# Side-chain variants of a minibinder against a tail assembly chaperone

An arginine in a loop of the target, a tail assembly chaperone, stood out in an otherwise largely helical binding site. In the starting minibinder, helices 1 and 2 both reached this arginine, while helix 3 lay against the target helix that followed the loop.

Target sequence: MDLSTLDIRKASEETYRFEVLHPVTNEKTGAFIDVYSSQSDVVRKFANGIFRKLQKDDLESKRSRRPKLRDLDDIEQESINNAIVRVAGWENVEWEGKALEFNDENVSKVLNKCPWLCSQIVEHSDDLGNFLKSGSKD

Starting binder sequence: SESDKALAGYLKLVVEIAADSEGVLEYFIVNAEATIDYLEKDGKYPAKAETFKQHLRDLQKALRENRARVAAQ

In silico complex, binder last:
């Protein structure tokens, strides 16, 4: 096996395009999303931010008799943010009957209003096979 | 639900980034236990409770692995 074909750092800089599926019927919607790999620099930067917060919370917990537990709503928002950072682009996305420009504000709006889409983004982003095979074929 | 799947993906990331910090792992175990107790209190959120139960198992495994690595040094 030529292990250079399994260079995850190189493969993870490619994006992967998937077609959005309807959340109830699983029918193809005609909308497409480009995602970064969970192993990409973008996701690693997001993870580093979380790690720094966790270190701070751990240190504060050790100094406190009554450490504050994380709010479930905050955890759920971080799960949406995790999906948001993975979006590299999109095509054929409409909102209220009009084409929706790809930018950070619009991605956040869509994913906060359509959290069902977050699971599709994370699923494709976490599937290493989407990046290793696609990158080697292009 | 679909939002629970995205939550599960985020929680896997949390375990991965915490894996080398015993203190952070212990902190999140306490948080997961409290969250599970809250979610199960009235039986209202069974899928979300199951998601956090899996998260708890993942955290506990990561903590055991962390302690094993430290003990081998």
């Amino acid at each position: 096996m030529d292990l250079s074909t399994l260079d995850i750092r190189k493969a993870s800089e490619e994006t992967y395009r998937f077609e959005v599926l309807h959340p109830v019927t699983n029918e193809k919607t005609g909308a497409f999303i480009d995602v970064y790999s969970s192993q990409s620099d973008v996701v690693r930067k997001f993870a580093n931010g979380i790690f720094r917060k966790l270190q701070k919370d751990d240190l504060e917990s050790k100094r406190s008799r009554r450490p504050k537990l994380r709010d479930l709503d905050d955890i759920e928002q971080e799960s949406i943010n995790n999906a948001i950072v993975r979006v590299a682009g999109w095509e054929n996305v409409e909102w209220e009957g009009k084409a929706l420009e790809f930018n950070d504000e619009n991605v956040s709006k869509v994913l906060n209003k359509c959290p069902w889409l977050c699971s599709q983004i994370v699923e494709h982003s976490d599937d290493l096979g989407n990046f290793l095979k696609s990158g080697s074929k292009d | 639900s679909e939002s629970d799947k995205a939550l599960a993906g985020y929680l896997k990331l949390v375990v991965e980034i915490a894996a080398d910090s015993e203190g952070v792992l212990e902190y999140f175990i306490v948080n997961a236990e409290a969250t599970i107790d809250y979610l199960e209190k009235d039986g209202k959120y069974p899928a979300k409770a199951e998601t956090f139960k899996q998260h708890l198992r993942d955290l506990q495994k990561a903590l055991r692995e962390n302690r094993a690595r430290v003990a081998a040094q």

All structures, and every assessment of whether binding rose, fell or held, came from computation rather than experiment. Each variant was made from the working design, the highest-ranked sequence at that point, and compared with it. Edits were carried forward only where stated.

## Contacts across the three binder helices

K5Q, in helix 1, left the modelled interaction about as strong as before. Lysine and glutamine alike only grazed target Ser119, suggesting that the charge mattered little here. Nearby, Ser119 exchanged its hydrogen bond with binder Glu2 for one with the backbone of binder Ala6.

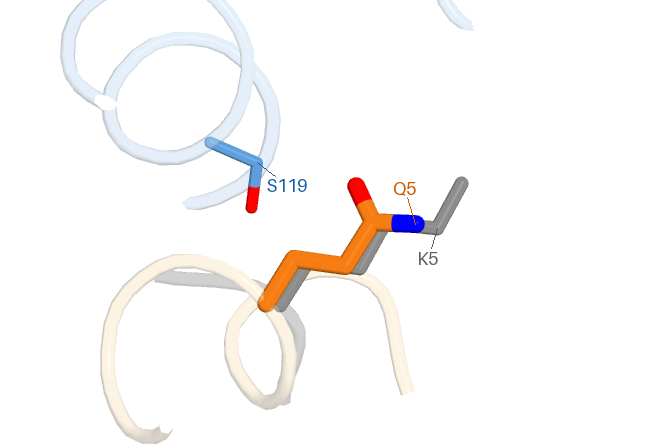
K5Q beside target Ser119, with the old side chain in gray, the new one in orange and the target in blue. In every panel, a dashed line is a polar contact in that particular model; the text counts only contacts that most of the models share.

G23N and K48H together weakened the modelled interaction. In helix 2, Gly23 had lain at the fringe of target Asp58, while Lys48 in helix 3 had rested on target Leu72 and formed a salt bridge with Glu76. A shorter, mostly uncharged histidine would probably forfeit that bridge, but the variant could not be placed reliably, and neither edit was tested alone.

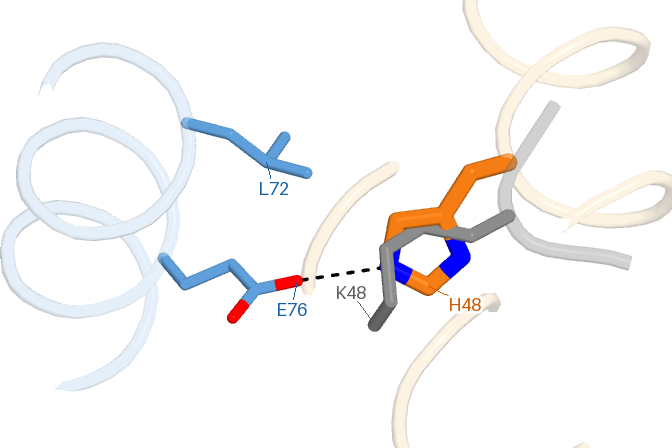
K48H with target Leu72 and Glu76.

With Y10S and F28M, predicted binding was essentially unchanged. Ser10 in helix 1 still met target Ser79 and Asn82, but lacked the tyrosine's hydrogen bond to Arg70 and its packing against Glu78. Met28 in helix 2 kept target Leu54 and lost Arg70. Shifts along helix 1, including new contact between binder Val14 and target Ile50, may have offset these losses.

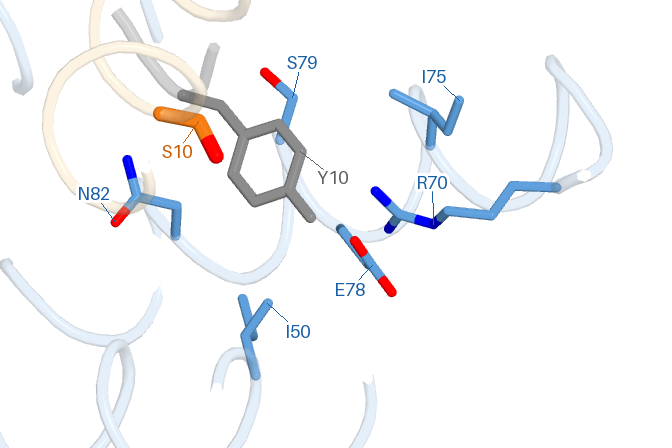
Y10S among target Arg70, Glu78, Ser79 and Asn82.

The combination of V24T and F52I made the modelled interaction weaker. Binder Val24 had lain against target Leu54 and Gln55, and Phe52, in helix 3, against target Leu72 and Ile75. No dependable arrangement of the complex emerged. Either a hydroxyl beside Leu54 or reduced coverage of the aliphatic patch under helix 3 could have been responsible.

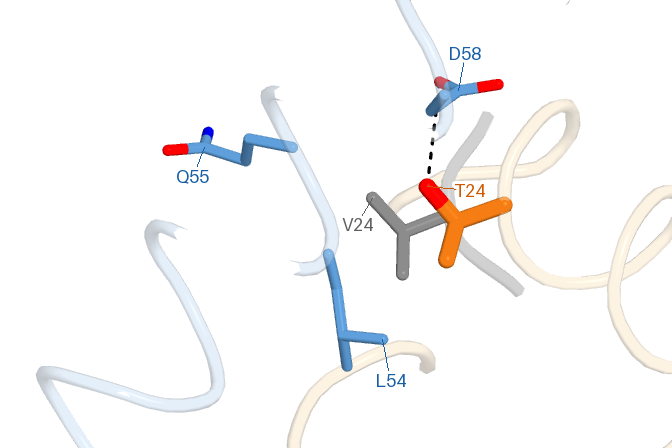
V24T near target Leu54, Gln55 and Asp58.

## Helix 1 and the aromatic contacts of helices 2 and 3

E2G had no appreciable effect on the modelled interaction. Removing the glutamate side chain ended its packing against target Trp116, but the glycine backbone supplied a hydrogen bond to target Ser119, as did that of binder Ala6. The main chain thus appeared sufficient to satisfy this serine.

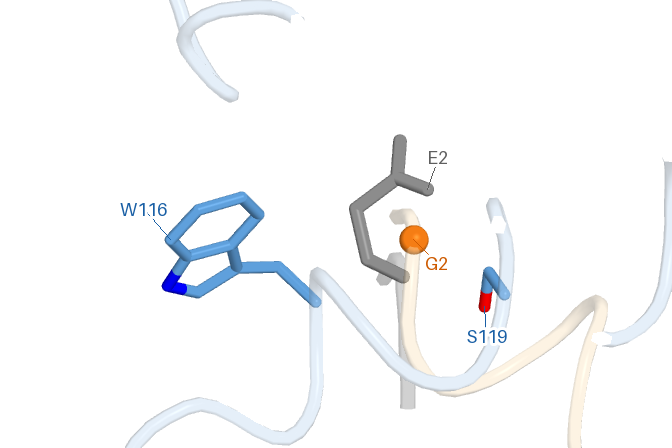
E2G beside target Trp116 and Ser119.

The modelled interaction became weaker with L13G. Leu13, midway along helix 1, had made hydrophobic contact with target Phe46. The variant's position on the target was uncertain, but glycine would be expected both to leave that ring uncovered and to make the helix less stable.

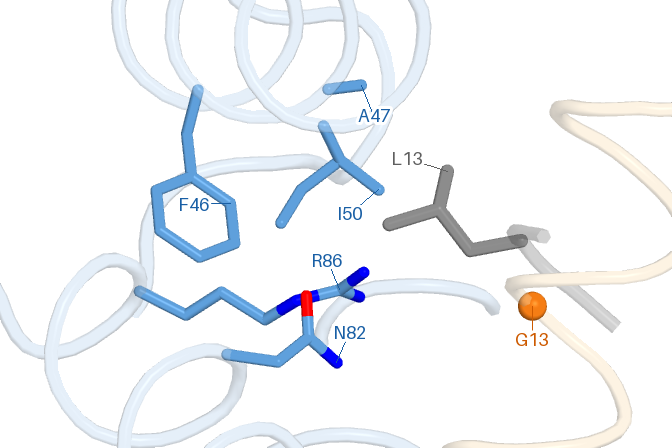
L13G facing target Phe46, Ala47, Ile50 and Asn82.

Y27F, in helix 2, preserved the predicted strength of binding. The tyrosine had leaned on target Asp57 and Ser61 and hydrogen-bonded to the backbone of Lys68. Phenylalanine could not make that bond, but its ring stayed against target Asp57 and also met Asp58, so the hydroxyl seemed dispensable.

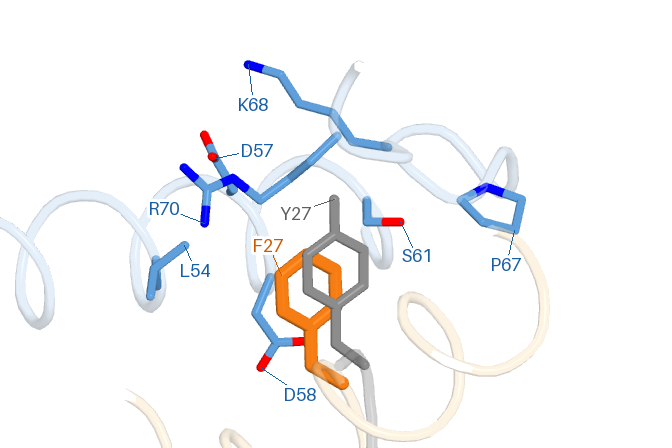
Y27F with target Asp57, Asp58, Ser61 and Lys68.

A variant carrying E2L and F52D gave a weaker modelled interaction. Binder Glu2 had contacted target Trp116 and Ser119, and binder Phe52 had covered target Leu72 and Ile75; the new contacts could not be assigned. Because position 2 had tolerated glycine, a carboxylate facing the aliphatic patch was the likelier cause, although the edits were not separated.

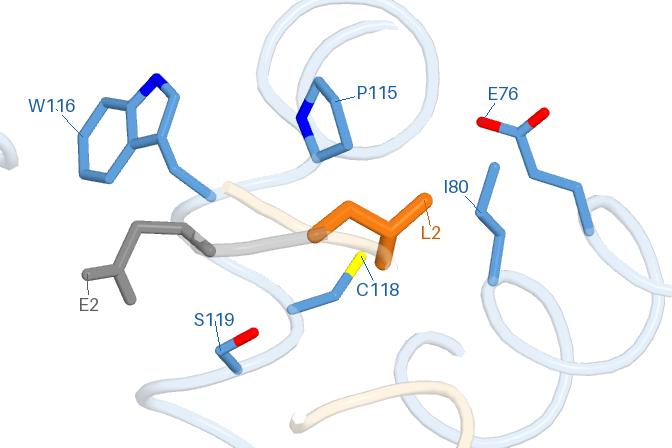
E2L near target Pro115, Trp116 and Ser119.

L13F made the modelled interaction much stronger and entered the working design. Whereas leucine had packed only against target Phe46, phenylalanine also reached Ala47 and Asn82, and binder Ser21 settled against target Phe51. Taken with the glycine result, this suggested a space beside Phe46 that a large, flat ring filled more completely than leucine.

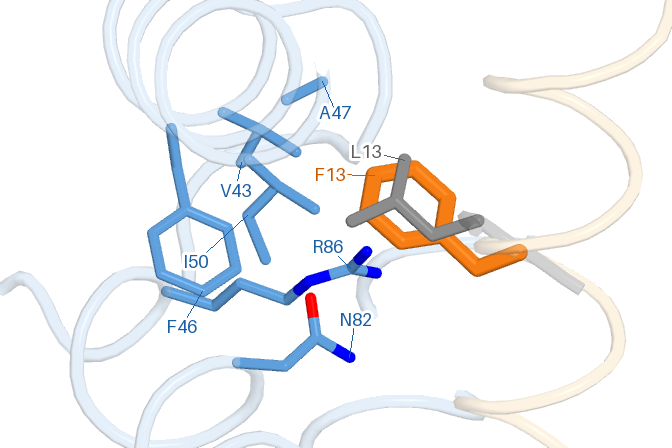
L13F among target Phe46, Ala47, Ile50 and Asn82.

Introducing A18M with F52Q greatly weakened the modelled interaction. Ala18, in helix 1, had only brushed target Phe51, and no trustworthy placement was obtained for the variant. Methionine may have crowded that ring, or the polar glutamine may have been a poor substitute for phenylalanine over target Leu72 and Ile75.

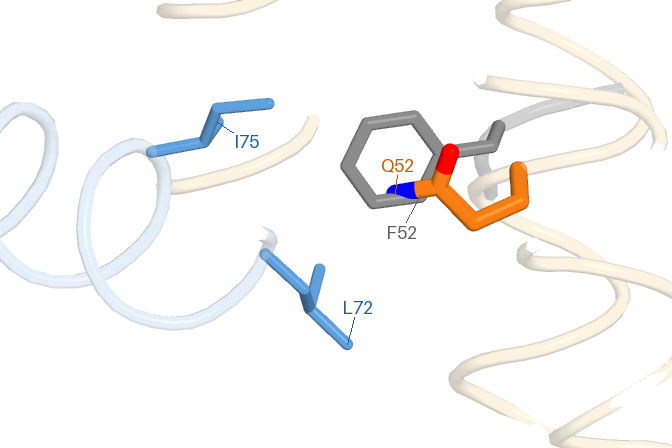
F52Q opposite target Leu72 and Ile75.

Predicted binding was weaker with Y27P. The tyrosine had packed against target Asp57 and Asp58 and bonded to the Lys68 backbone, whereas proline scarcely reached Asp58. Binder Val24 also lost target Gln55, and binder Asn31 lost target Leu69. These losses on either side were consistent with proline distorting helix 2 in addition to removing the ring.

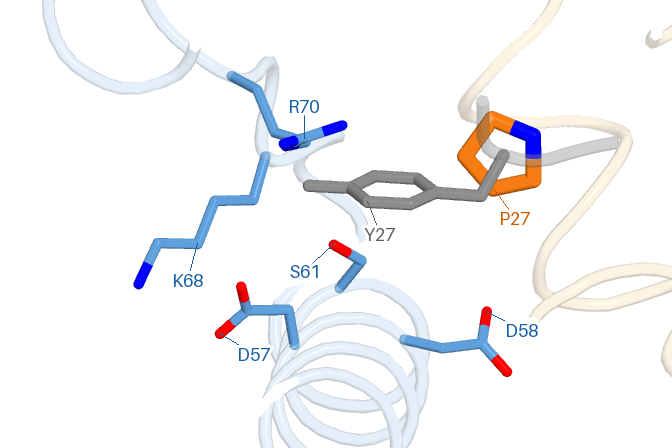
Y27P beside target Asp57, Asp58 and Lys68.

After E2Q, the modelled interaction stayed at about the same strength. Glutamine remained against target Trp116 without the hydrogen bond to Ser119. Glycine had made the opposite trade, so neither contact appeared essential by itself.

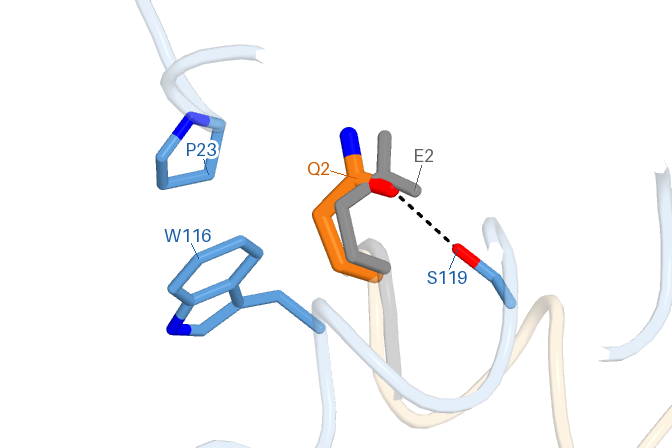
E2Q with target Trp116 and Ser119.

Y10A combined with F13I produced a far weaker modelled interaction. In the working design, Tyr10 had hydrogen-bonded to target Glu78 and lain along Ser79 and Asn82, next to the contacts of binder Phe13 with target Phe46, Ala47 and Asn82. The variant's binding geometry was unresolved. Earlier results pointed toward loss of the ring at position 13, but alanine at position 10 could have contributed, since it lacks even serine's hydroxyl.

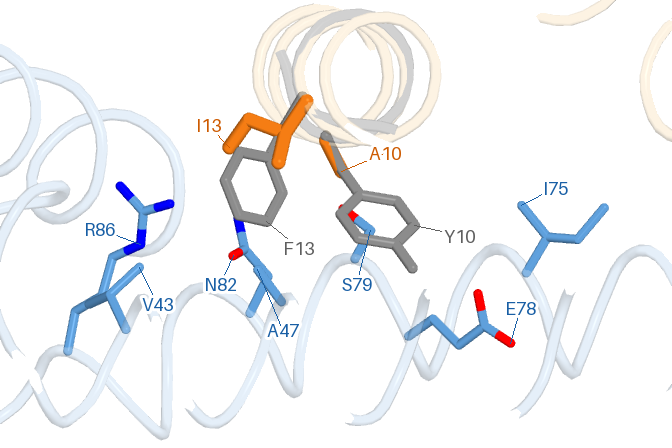
Y10A and F13I laid onto the earlier design's pose, near target Ala47, Glu78, Ser79 and Asn82.

## Helix 2, the preceding loop and the ends of helix 1

S21W and N31Y jointly weakened the modelled interaction by a large margin. Ser21, in the binder loop, had sat against target Phe51. Asn31, in helix 2, had touched target Leu69 and Arg70 and hydrogen-bonded to the Arg70 backbone. Bulky rings may not have fitted at these close approaches, although without a reliable structure neither edit could be singled out.

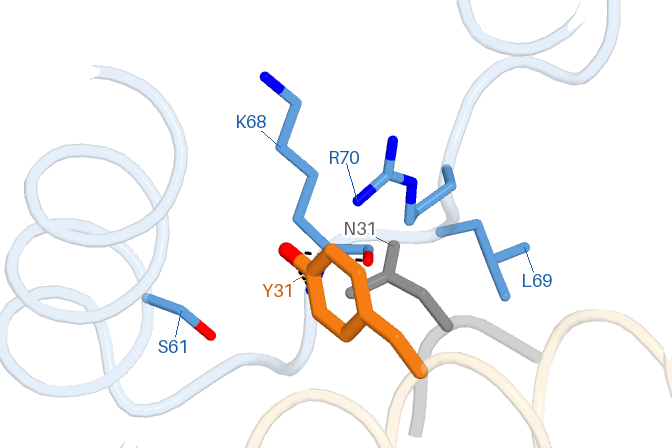
N31Y alongside target Lys68, Leu69 and Arg70.

The modelled interaction grew stronger with A6L and G23S, and both were carried forward. Ala6 had touched target Cys118 and Ser119, with a backbone hydrogen bond to Ser79; leucine instead packed against Ser79 and Cys118. Ser23 formed hydrogen bonds with target Asp58 and Lys62, which glycine had hardly reached. The gain could have come from the added nonpolar surface, the new polar contacts or both.

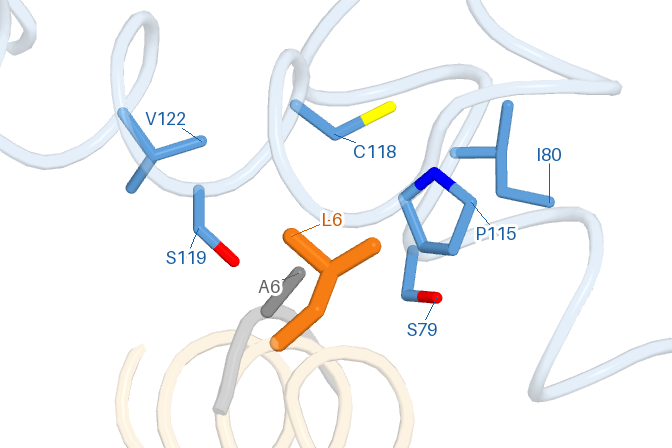
A6L among target Ser79, Ile80, Cys118 and Ser119.

A34G, in helix 2, made little difference to predicted binding. Without the methyl group, contact with target Leu69 became marginal, and packing also lapsed between binder Tyr27 and target Lys68 and between binder Lys48 and target Leu72. These contacts apparently contributed little.

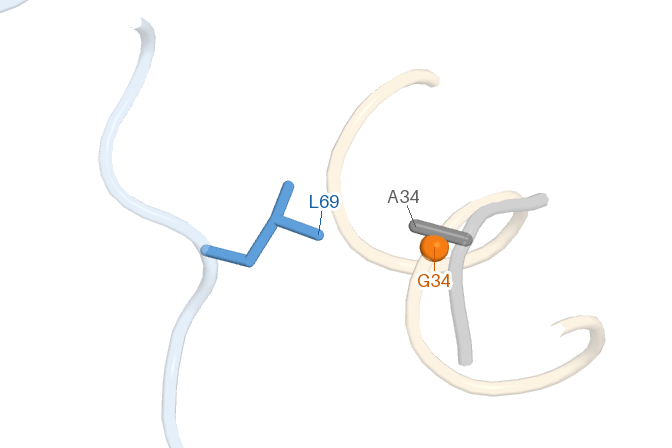
A34G next to target Leu69.

Pairing A18Y with Y27Q weakened the modelled interaction. Unlike alanine, Tyr18 packed against target Phe51 and hydrogen-bonded to the backbone at Ala47 and Phe51. However, binder Phe13 lost target Phe46, and binder Ile17 lost target Ile50 and Phe51. Gln27 retained target Asp58 but gave up Asp57 and Lys68. The new bonds seemingly did not repay the disturbed hydrophobic packing, the missing ring at position 27, or the two together.

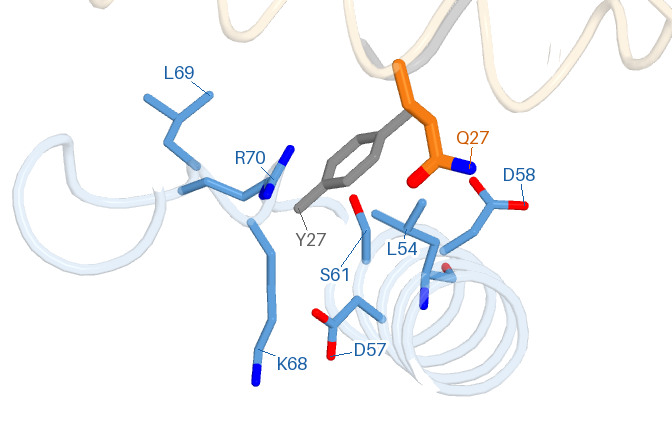
Y27Q near target Asp57, Asp58 and Lys68.

F28L strengthened the modelled interaction and was adopted into the working design. Leucine met the same target residues as phenylalanine, Leu54 and Arg70, while binder Tyr27 ceased to pack against target Lys68. The contacts did not explain the gain, though a compact, branched side chain may have fitted more easily.

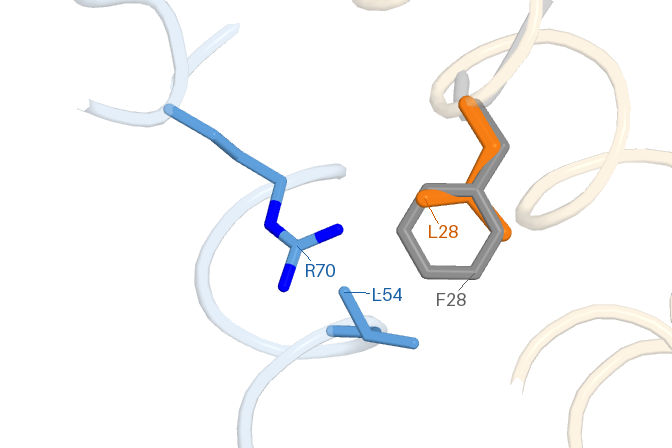
F28L with target Leu54 and Arg70.

With V24Y, the modelled interaction became weaker. Tyrosine kept valine's contacts with target Phe51, Leu54 and Gln55 and added Asp58, but binder Ser21 came away from Phe51. The larger side chain may have wedged the neighbouring binder loop off the target.

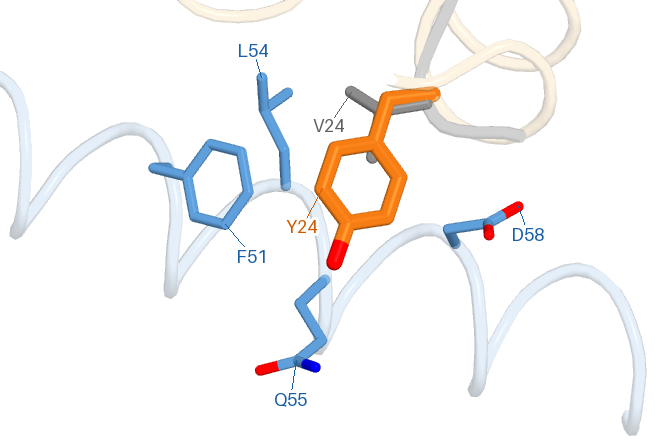
V24Y among target Phe51, Leu54, Gln55 and Asp58.

## The whole interface

The highest-ranked design carried A6L, L13F, G23S and F28L. Its modelled interaction was much stronger than that of the starting design, and its interface was predicted with confidence.

Final binder sequence: SESDKLLAGYLKFVVEIAADSESVLEYLIVNAEATIDYLEKDGKYPAKAETFKQHLRDLQKALRENRARVAAQ

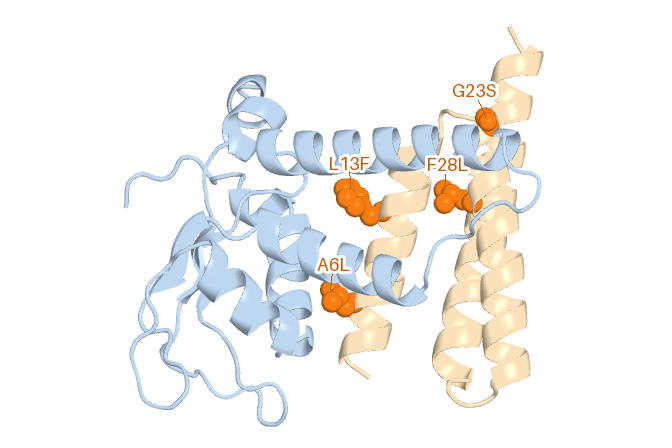
The final complex, with the target in pale blue, the binder in pale orange and side chains that differ from the start as orange spheres.

The predictions favored a hydrophobic binder face along target Phe46, Ala47, Ile50, Phe51 and Leu54. Single edits supported phenylalanine over leucine or glycine at binder position 13, leucine over phenylalanine at 28 and valine over tyrosine at 24. Binder Ile17 shared this face but was never varied. At position 27, either tyrosine or phenylalanine served. Leucine at 6 and serine at 23 were favored as a pair, the serine bonding to target Asp58 and Lys62.

Less directly, paired edits argued for keeping binder Phe52 over target Leu72 and Ile75, binder Lys48 opposite target Glu76, binder Asn31 at the target Arg70 backbone, and small residues at binder positions 18 and 21. Positions 2, 5 and 34 were more permissive. The predictions disfavored proline at 27 and every variant with a polar residue at 52, and additional contacts brought no predicted benefit in variants where bulky side chains disturbed the packing around target Phe51.